Binder mutations against an inclusion body protein from Polyangiaceae

The target is an inclusion body protein from the bacterial family Polyangiaceae, and the binder is a 72-residue minibinder. All structures here are computed models, and every effect on binding is a prediction drawn from them, not a measurement.

Target sequence: MSTIYNVLIVIDCDSIMSGTTDPGKVIQMYADPSIVQKDANGSSTQGSYELSIEVQNQDVIRWFMFPKEVKASDTDQGYTAIVSSDYAWNDAKLLASWTAYDGQGTILIYKPDAQPLPSGTTATVATVGDYKPYIQAQAVLPGRPDPGTNQQEAYTFYVDIYQGTTKVKTYSWDPFVTVTQPG

Starting binder, the first working design: GNSMVRAFEEFVDNIEKFTPKEIIRFIRFALDVPEFIAQPNAKELIDRMLERVKDHPAVEEIKKEVDRKLPQ

Modelled complex:
Amino acid sequence: MSTIYNVLIVIDCDSIMSGTTDPGKVIQMYADPSIVQKDANGSSTQGSYELSIEVQNQDVIRWFMFPKEVKASDTDQGYTAIVSSDYAWNDAKLLASWTAYDGQGTILIYKPDAQPLPSGTTATVATVGDYKPYIQAQAVLPGRPDPGTNQQEAYTFYVDIYQGTTKVKTYSWDPFVTVTQPG
Amino acid sequence: GNSMVRAFEEFVDNIEKFTPKEIIRFIRFALDVPEFIAQPNAKELIDRMLERVKDHPAVEEIKKEVDRKLPQ
Repeated sequence: MSTIYNVLIVIDCDSIMSGTTDPGKVIQMYADPSIVQKDANGSSTQGSYELSIEVQNQDVIRWFMFPKEVKASDTDQGYTAIVSSDYAWNDAKLLASWTAYDGQGTILIYKPDAQPLPSGTTATVATVGDYKPYIQAQAVLPGRPDPGTNQQEAYTFYVDIYQGTTKVKTYSWDPFVTVTQPG
Repeated sequence: GNSMVRAFEEFVDNIEKFTPKEIIRFIRFALDVPEFIAQPNAKELIDRMLERVKDHPAVEEIKKEVDRKLPQ
């Protein structure tokens, strides 16, 4: 039986666009403490840009994108971050069936006036009121793994940053996933 | 376990890392996540965030949005 685990991603678009290159200053990732692993120094990875989680084979992970940009004025559109449609299905060996959800199979847009993704997608990107704030994948181990088998990988998470309708940057960082066969 | 509530609760547990404006944006974001607002403790989590921004000029507007979008 599979479980759905949710990950909240906080992204500081303003700092990224102003030239901050350290992902530890612009990305925070949060999840259920029960699946959060420690880093090599024994510190929890909760809230870090390289969140390390452990899930069971066939579990589902949903990543919710929260762009925390600060507008320059009340009339600024600000920035939004959406999952890049060009990369998500190719970057990981332990994560499959990548899907951006609005319940109808379209790409999530966090702001009402953001344009649809510019490449490779069906032109059904949601408008105002149809936001689904997550992308999803299924954790998979290859073949028929024995109970207790596990594998870990760093995967690359790609986001496109938009200002209004213009993609202004693609940004990425490498969190971790461990997939374990129960039993 | 309800992992949505626990992930959002971890954000709230780290609220001191965020500015009042960022917290207000998160409240609005969370109000648009059906899986979150359906939870019994969603109001409690939102109230914790509202207390942190109680002196912000937009707080009364946000309270009205919360009243409109949360059940009860």

Carrying arginine in place of Ala7 and lysine in place of Arg25, the complex with the target is predicted to be far less stable than the working design, which is kept. Ala7, on the first helix, touches the target's Ala31. Arg25, on the second, packs on the target's Phe66 and Glu69 and hydrogen-bonds to the backbone of Pro67. Lysine keeps the positive charge, but arginine at position 7 is far larger than alanine and may not fit. The model finds no reliable placement for this variant, so the two effects cannot be separated.

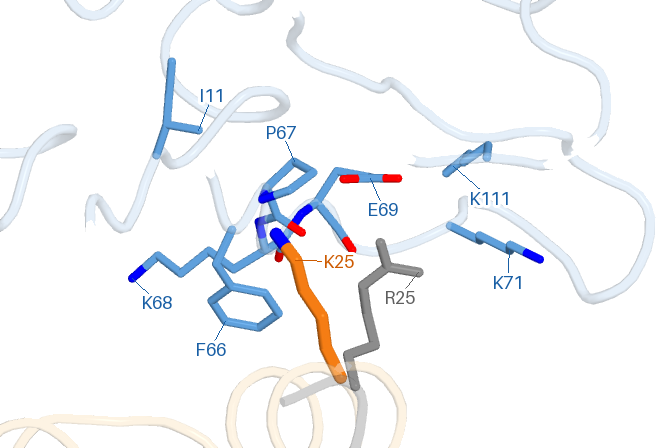
Lysine in place of Arg25, laid onto the earlier design's pose, with the old side chain in gray, the new one in orange and the target's Phe66, Pro67, Lys68, Glu69 and Lys111 among the residues in blue. In every panel, a dashed line is a polar contact in that particular model; the description keeps to bonds found in a majority of the models.

The form of the binder with glutamate in place of Phe18 and glutamine in place of Glu35 is predicted to grip the target much less tightly, and the working design is unchanged. Phe18 lies in the loop between the first two helices, against the target's Val10, Gln28 and Lys68. Glu35, on the third helix, makes only slight contact with the target's Arg62 and Tyr134. Glutamate could in principle pair with Lys68, but it lacks the nonpolar ring that rests on Val10, a likely part of the loss. Again no dependable pose emerges.

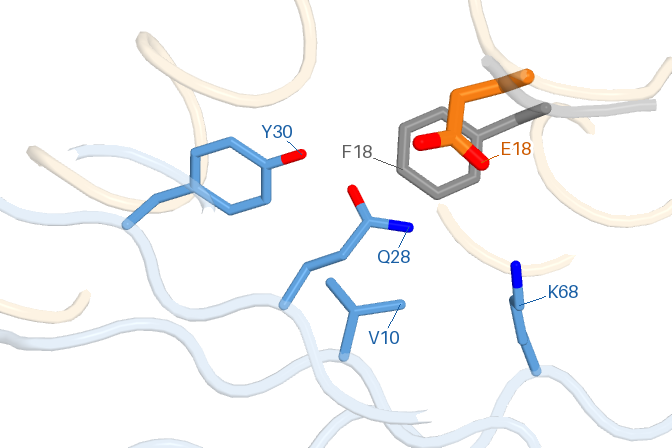
Glutamate in place of Phe18, laid onto the earlier design's pose, with the target's Val10, Gln28, Tyr30 and Lys68.

Owing to proline in place of Arg6 and serine in place of Glu22, the complex is expected to weaken, and neither mutation is carried forward. Arg6, on the first helix, forms a salt bridge with the target's Asp32; Glu22, on the second, forms one with the target's Lys68. Proline still touches Asp32, and serine still touches Lys68 and adds a hydrogen bond to the target's Glu69. Even so, both salt bridges are gone, which probably outweighs the small gains, including new hydrogen bonds from the binder's Asn2 and Thr19.

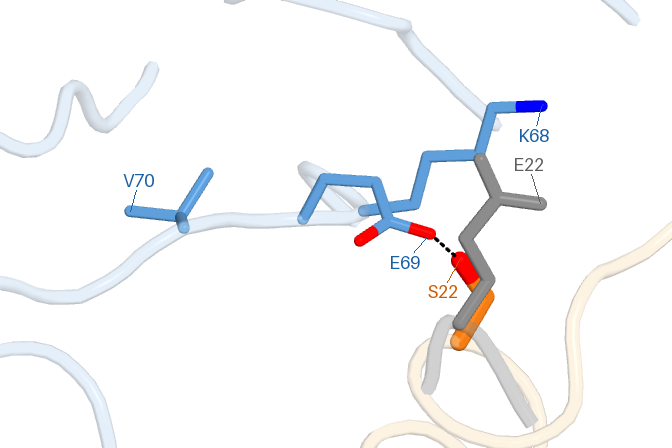
Serine in place of Glu22, with the target's Lys68, Glu69 and Val70.

As for asparagine in place of Arg25 and tyrosine in place of Phe26, the binder is predicted to end up binding far worse, so the working design stands. Asparagine is shorter than arginine and carries no charge with which to face the target's Glu69. Phe26, its neighbor on the second helix, packs on the target's Leu8 and Phe66, both nonpolar, and tyrosine's hydroxyl may be poorly placed there. With no trustworthy pose, the share of each mutation stays open.

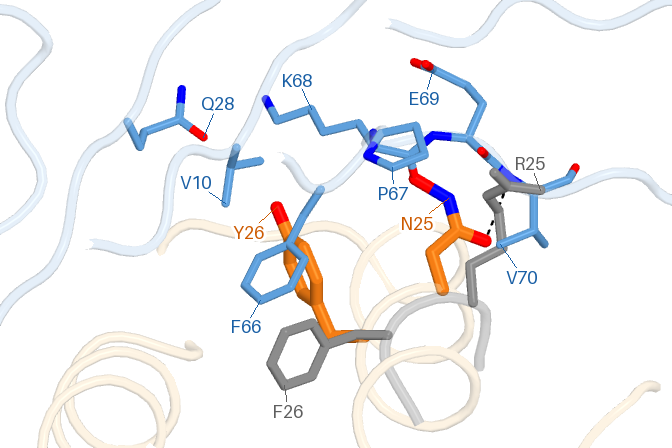
Asparagine in place of Arg25 and tyrosine in place of Phe26, with the target's Val10, Gln28, Phe66, Pro67, Lys68, Glu69 and Val70.

In silico, phenylalanine in place of Ala7 and glutamine in place of Phe29 should sharply lower affinity for the target, and the working design is retained. Position 7 again receives a much larger side chain beside the target's Ala31. Phe29, on the second helix, packs on the target's Met65 and Phe66, and polar glutamine is probably a poor substitute for an aromatic ring on that surface. The model gives no firm placement from which to divide the loss.

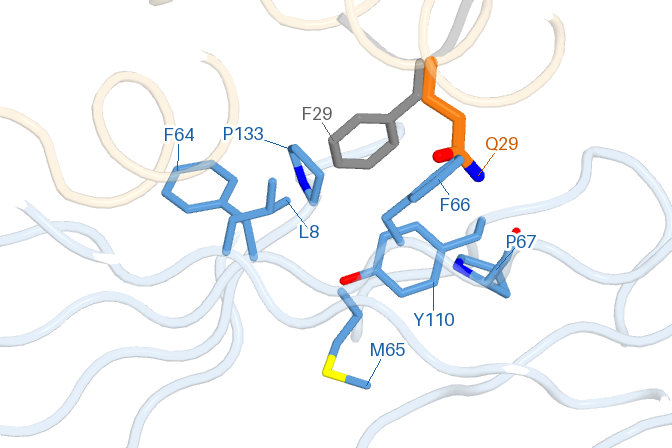
Glutamine in place of Phe29, laid onto the earlier design's pose, with the target's Leu8, Phe64, Met65, Phe66, Pro67, Tyr110 and Pro133.

After glutamine in place of Gly1 and valine in place of Ala7, the predicted affinity for the target is higher, and this variant becomes the working design. Residue 1, at the start of the chain, has no steady contact with the target before or after. Valine, by contrast, keeps the target's Ala31 and adds its Asn6, Leu8 and Tyr30, while the binder's Ser3 lets go of the target's Tyr5. A modest nonpolar side chain seems to fill this spot, though the two mutations were not tested apart.

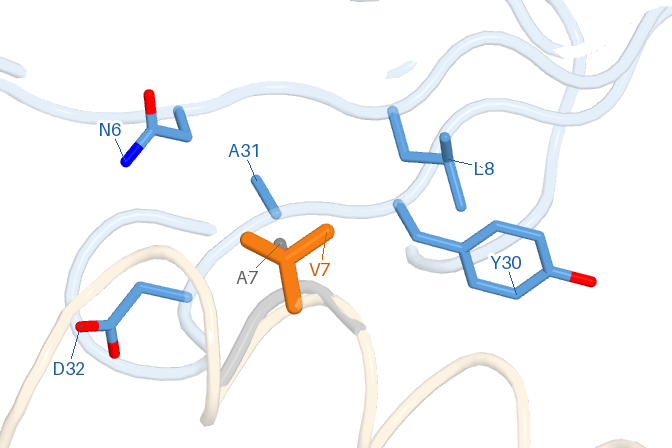
Valine in place of Ala7, with the target's Asn6, Leu8, Tyr30, Ala31 and Asp32.

Carrying valine in place of Phe18 and leucine in place of Phe29, the complex with the target is predicted to be far less stable than the working design, which does not change. In that design Phe18 packs on the target's Gln28 and Lys68, and Phe29 on its Leu8, Phe66 and Lys132. Both replacements are nonpolar but smaller and not aromatic, so the loss may reflect missing ring surface. No confident geometry is available to test this.

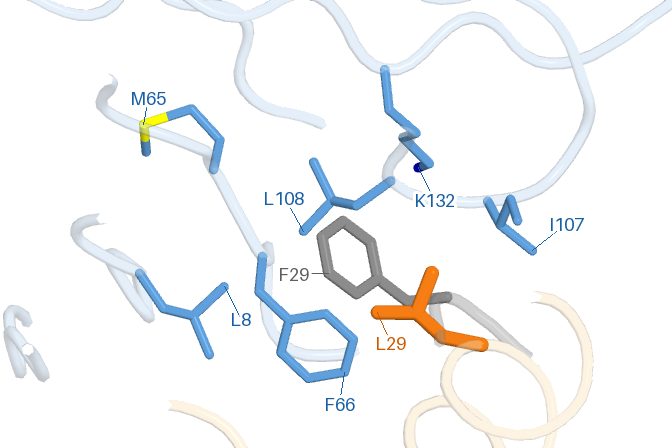
Leucine in place of Phe29, with the target's Leu8, Met65, Phe66, Ile107, Leu108 and Lys132.

The form with tryptophan in place of Glu10, serine in place of Lys17 and valine in place of Lys21 is predicted to grip the target much less tightly, and it is set aside. Glu10, on the first helix, packs on the target's Tyr30 and Pro33 and hydrogen-bonds to its Gln46. Lys17 lies only loosely near Gln28 and Tyr30, while Lys21 packs on Val70. Tryptophan is bulkier and mostly nonpolar, which probably suits Gln46 less well, but the unreliable pose leaves the blame shared.

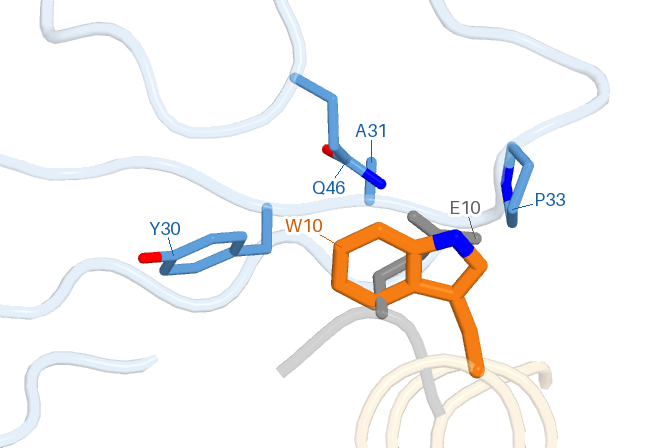
Tryptophan in place of Glu10, with the target's Tyr30, Ala31, Pro33 and Gln46.

Owing to leucine in place of Glu22 and glutamine in place of Phe29, the complex is expected to weaken greatly, and the working design remains as it was. Leucine still packs on the target's Lys68 and reaches Phe66, but it cannot form glutamate's salt bridge. Glutamine keeps Phe66 and finds Thr106, yet loses Leu8 and Lys132. The whole binder shifts, and its Phe11 leaves the target's Leu8 and Val10. The lost charge pairing is a plausible contributor.

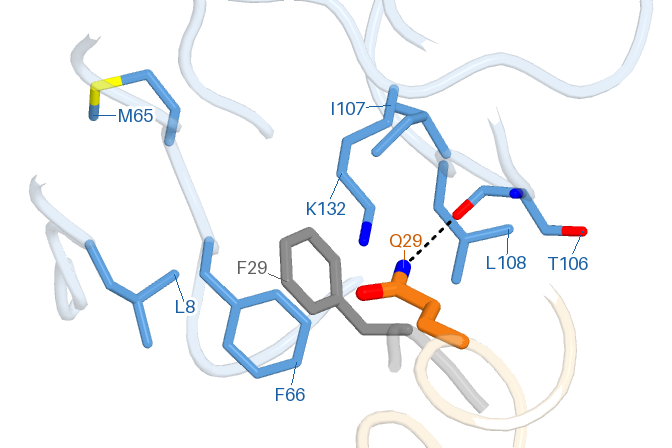
Glutamine in place of Phe29, with the target's Leu8, Met65, Phe66, Thr106, Ile107, Leu108 and Lys132.

As for leucine in place of Phe26 and tyrosine in place of the binder's Asp32, the binder is predicted to end up binding far worse, and the working design is kept. Leucine holds the target's Phe66 but loses its Leu8. Asp32, at the end of the second helix, forms a salt bridge with the target's Lys132; tyrosine has no negative charge to offer and makes only faint contact with Tyr131. Glu10 also loses its contact with Tyr30 and its hydrogen bond to Gln46.

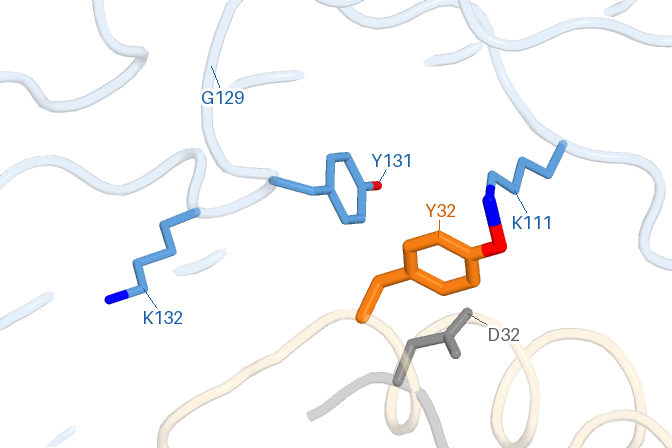
Tyrosine in place of the binder's Asp32, with the target's Lys111, Gly129, Tyr131 and Lys132.

In silico, glutamine in place of Met4, tryptophan in place of Phe29 and tyrosine in place of the binder's Asp32 should lower affinity for the target, and none is adopted. Met4, on the first helix, packs on the target's Asn6 and Phe64; at glutamine, only a hydrogen bond from the binder's backbone to Asn6 remains. Tryptophan makes broad contact, including Met65 and Pro133, but tyrosine again gives up the salt bridge with Lys132. That loss may offset what tryptophan gains in the shifted pose.

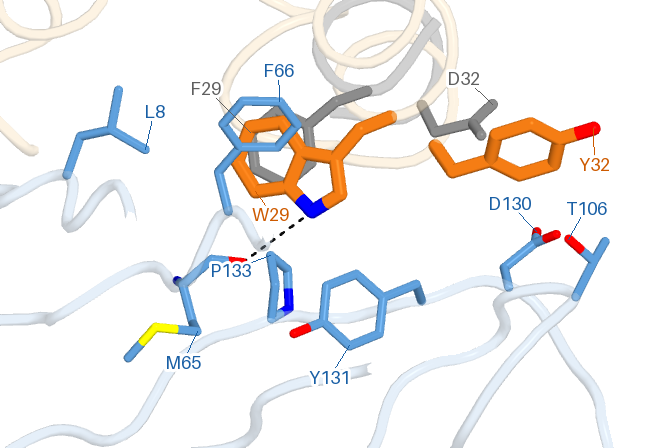
Tryptophan in place of Phe29 and tyrosine in place of the binder's Asp32, with the target's Leu8, Met65, Phe66, Thr106, Asp130, Tyr131 and Pro133.

After isoleucine in place of Asn14 and lysine in place of Glu22, the predicted affinity for the target is much lower, and the working design holds. Asn14, on the first helix, packs on the target's Tyr30. At position 22, a positive charge now replaces the negative one that pairs with the target's Lys68, so repulsion is a likely factor. The pose is too uncertain to judge isoleucine separately.

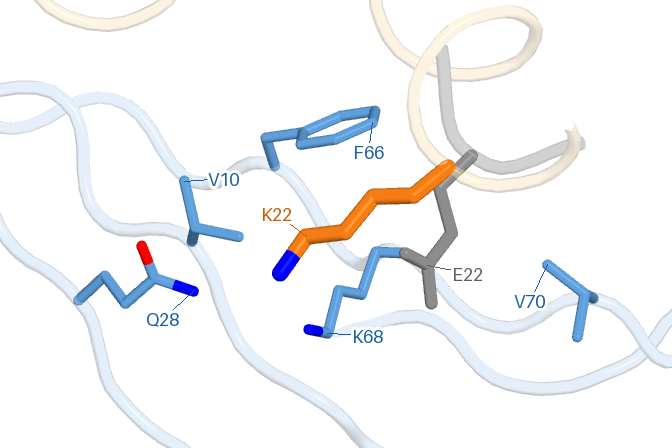
Lysine in place of Glu22, laid onto the earlier design's pose, with the target's Val10, Gln28, Phe66, Lys68 and Val70.

Carrying glutamine in place of Asn2, tryptophan in place of Phe29 and isoleucine in place of Val33, the complex with the target is predicted to be more stable than the working design, and it takes over that role. Tryptophan keeps the target's Leu8, Phe66 and Lys132 and adds Phe64 and Met65. Isoleucine, in the loop after the second helix, packs on Phe64 and Lys132, where valine made little contact. Glutamine only grazes Asn6. The larger nonpolar surface probably helps, though the mutations come as a set.

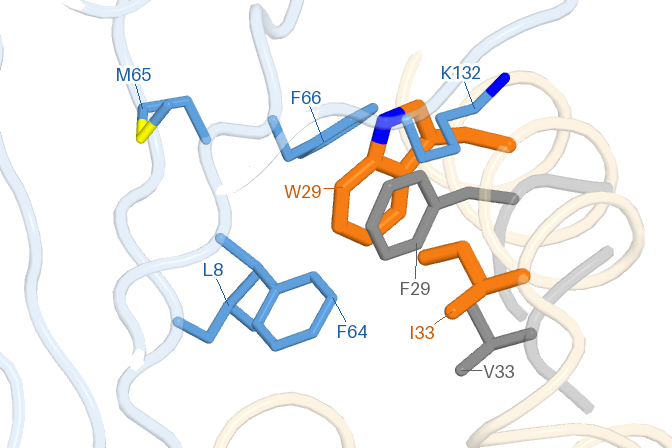
Tryptophan in place of Phe29 and isoleucine in place of Val33, with the target's Leu8, Phe64, Met65, Phe66 and Lys132.

The form with tryptophan in place of Glu10 and tyrosine in place of Asn14 is predicted to grip the target much less tightly, so the working design stays. Both residues lie on the first helix and share contact with the target's Tyr30. Two large aromatic side chains may crowd that area, and glutamate's hydrogen bond to Gln46 is at risk. No settled pose shows which matters more.

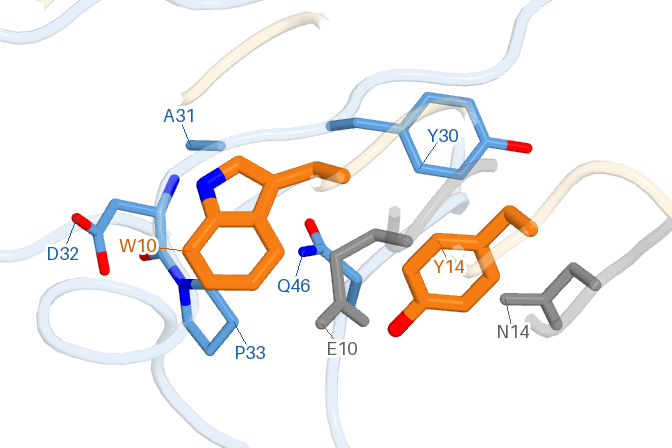
Tryptophan in place of Glu10 and tyrosine in place of Asn14, with the target's Tyr30, Ala31, Asp32, Pro33 and Gln46.

Owing to methionine in place of the binder's Val7, methionine in place of Phe8 and glutamate in place of Phe18, the complex is expected to weaken, and the working design is not replaced. Methionine at position 7 keeps all of valine's contacts, but at position 8 the packing on the target's Leu8 disappears. Glutamate does form a salt bridge with the target's Lys68, while Glu22 loses its own with the same lysine. The charge pairing thus seems to be moved, not added.

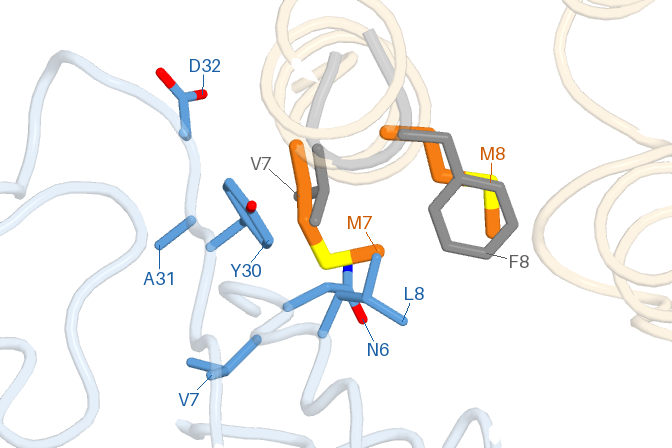
Methionine in place of the binder's Val7 and of Phe8, with the target's Asn6, Val7, Leu8, Tyr30, Ala31 and Asp32.

As for tyrosine in place of Phe18 and tyrosine in place of Trp29, the binder is predicted to end up binding better, and this variant becomes the working design. Tyr18 still packs on the target's Lys68 and now hydrogen-bonds to Gln28 and Tyr30. Tyr29 gives up Phe64 but keeps Leu8, Met65, Phe66 and Lys132, and hydrogen-bonds to the backbone of Met65. Tyrosine probably suits both places because it pairs a ring with a polar hydroxyl. Arg25 also regains its hydrogen bond to the backbone of Pro67.

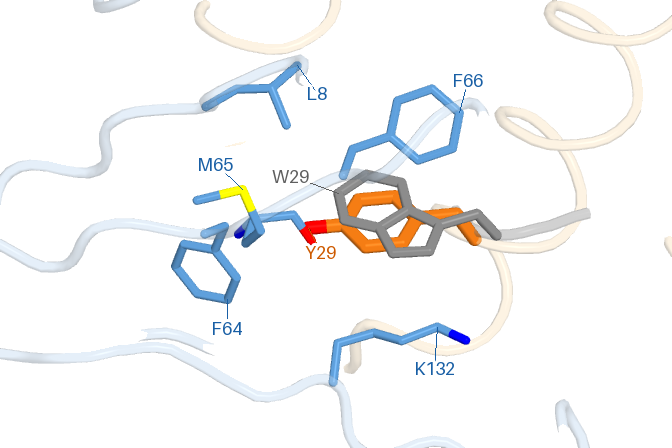
Tyrosine in place of Trp29, with the target's Leu8, Phe64, Met65, Phe66 and Lys132.

This last variant is the best design overall, and it is predicted to bind far better than the starting one.

Best binder: QQSMVRVFEEFVDNIEKYTPKEIIRFIRYALDIPEFIAQPNAKELIDRMLERVKDHPAVEEIKKEVDRKLPQ

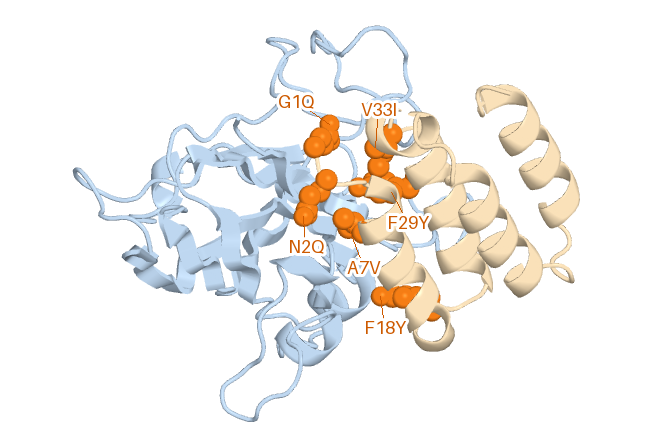
The whole complex, with the target in pale blue, the binder in pale orange and the side chains that differ from the starting design as orange spheres.

Taken together, the predictions favor a binder that covers the target's nonpolar strand residues and answers the charges around them. At position 29, an aromatic side chain is favored: glutamine and leucine accompany large losses, tryptophan appears in one weaker and one stronger variant, and tyrosine is in the best design. Position 18 also favors a ring, with tyrosine preferred over glutamate or valine. Phe26 is best left alone, since both tyrosine and leucine coincide with large losses, and Phe8 and Met4 appear worth keeping on thinner evidence.

Position 7 favors valine, while arginine, phenylalanine and methionine all appear in weaker variants. Isoleucine at position 33 is a reasonable choice beside the target's Phe64 and Lys132.

Charges should match their partners: Glu22 with the target's Lys68, the binder's Asp32 with Lys132, and Arg6 with the target's Asp32. Serine, leucine and lysine at position 22 all accompany losses, as does tyrosine at position 32 both times. Arg25 is favored over lysine and asparagine, and Glu10 over tryptophan. Asn14 is best not exchanged for isoleucine or tyrosine. Because every variant combines mutations, these preferences are well-supported guesses about single positions, not isolated effects.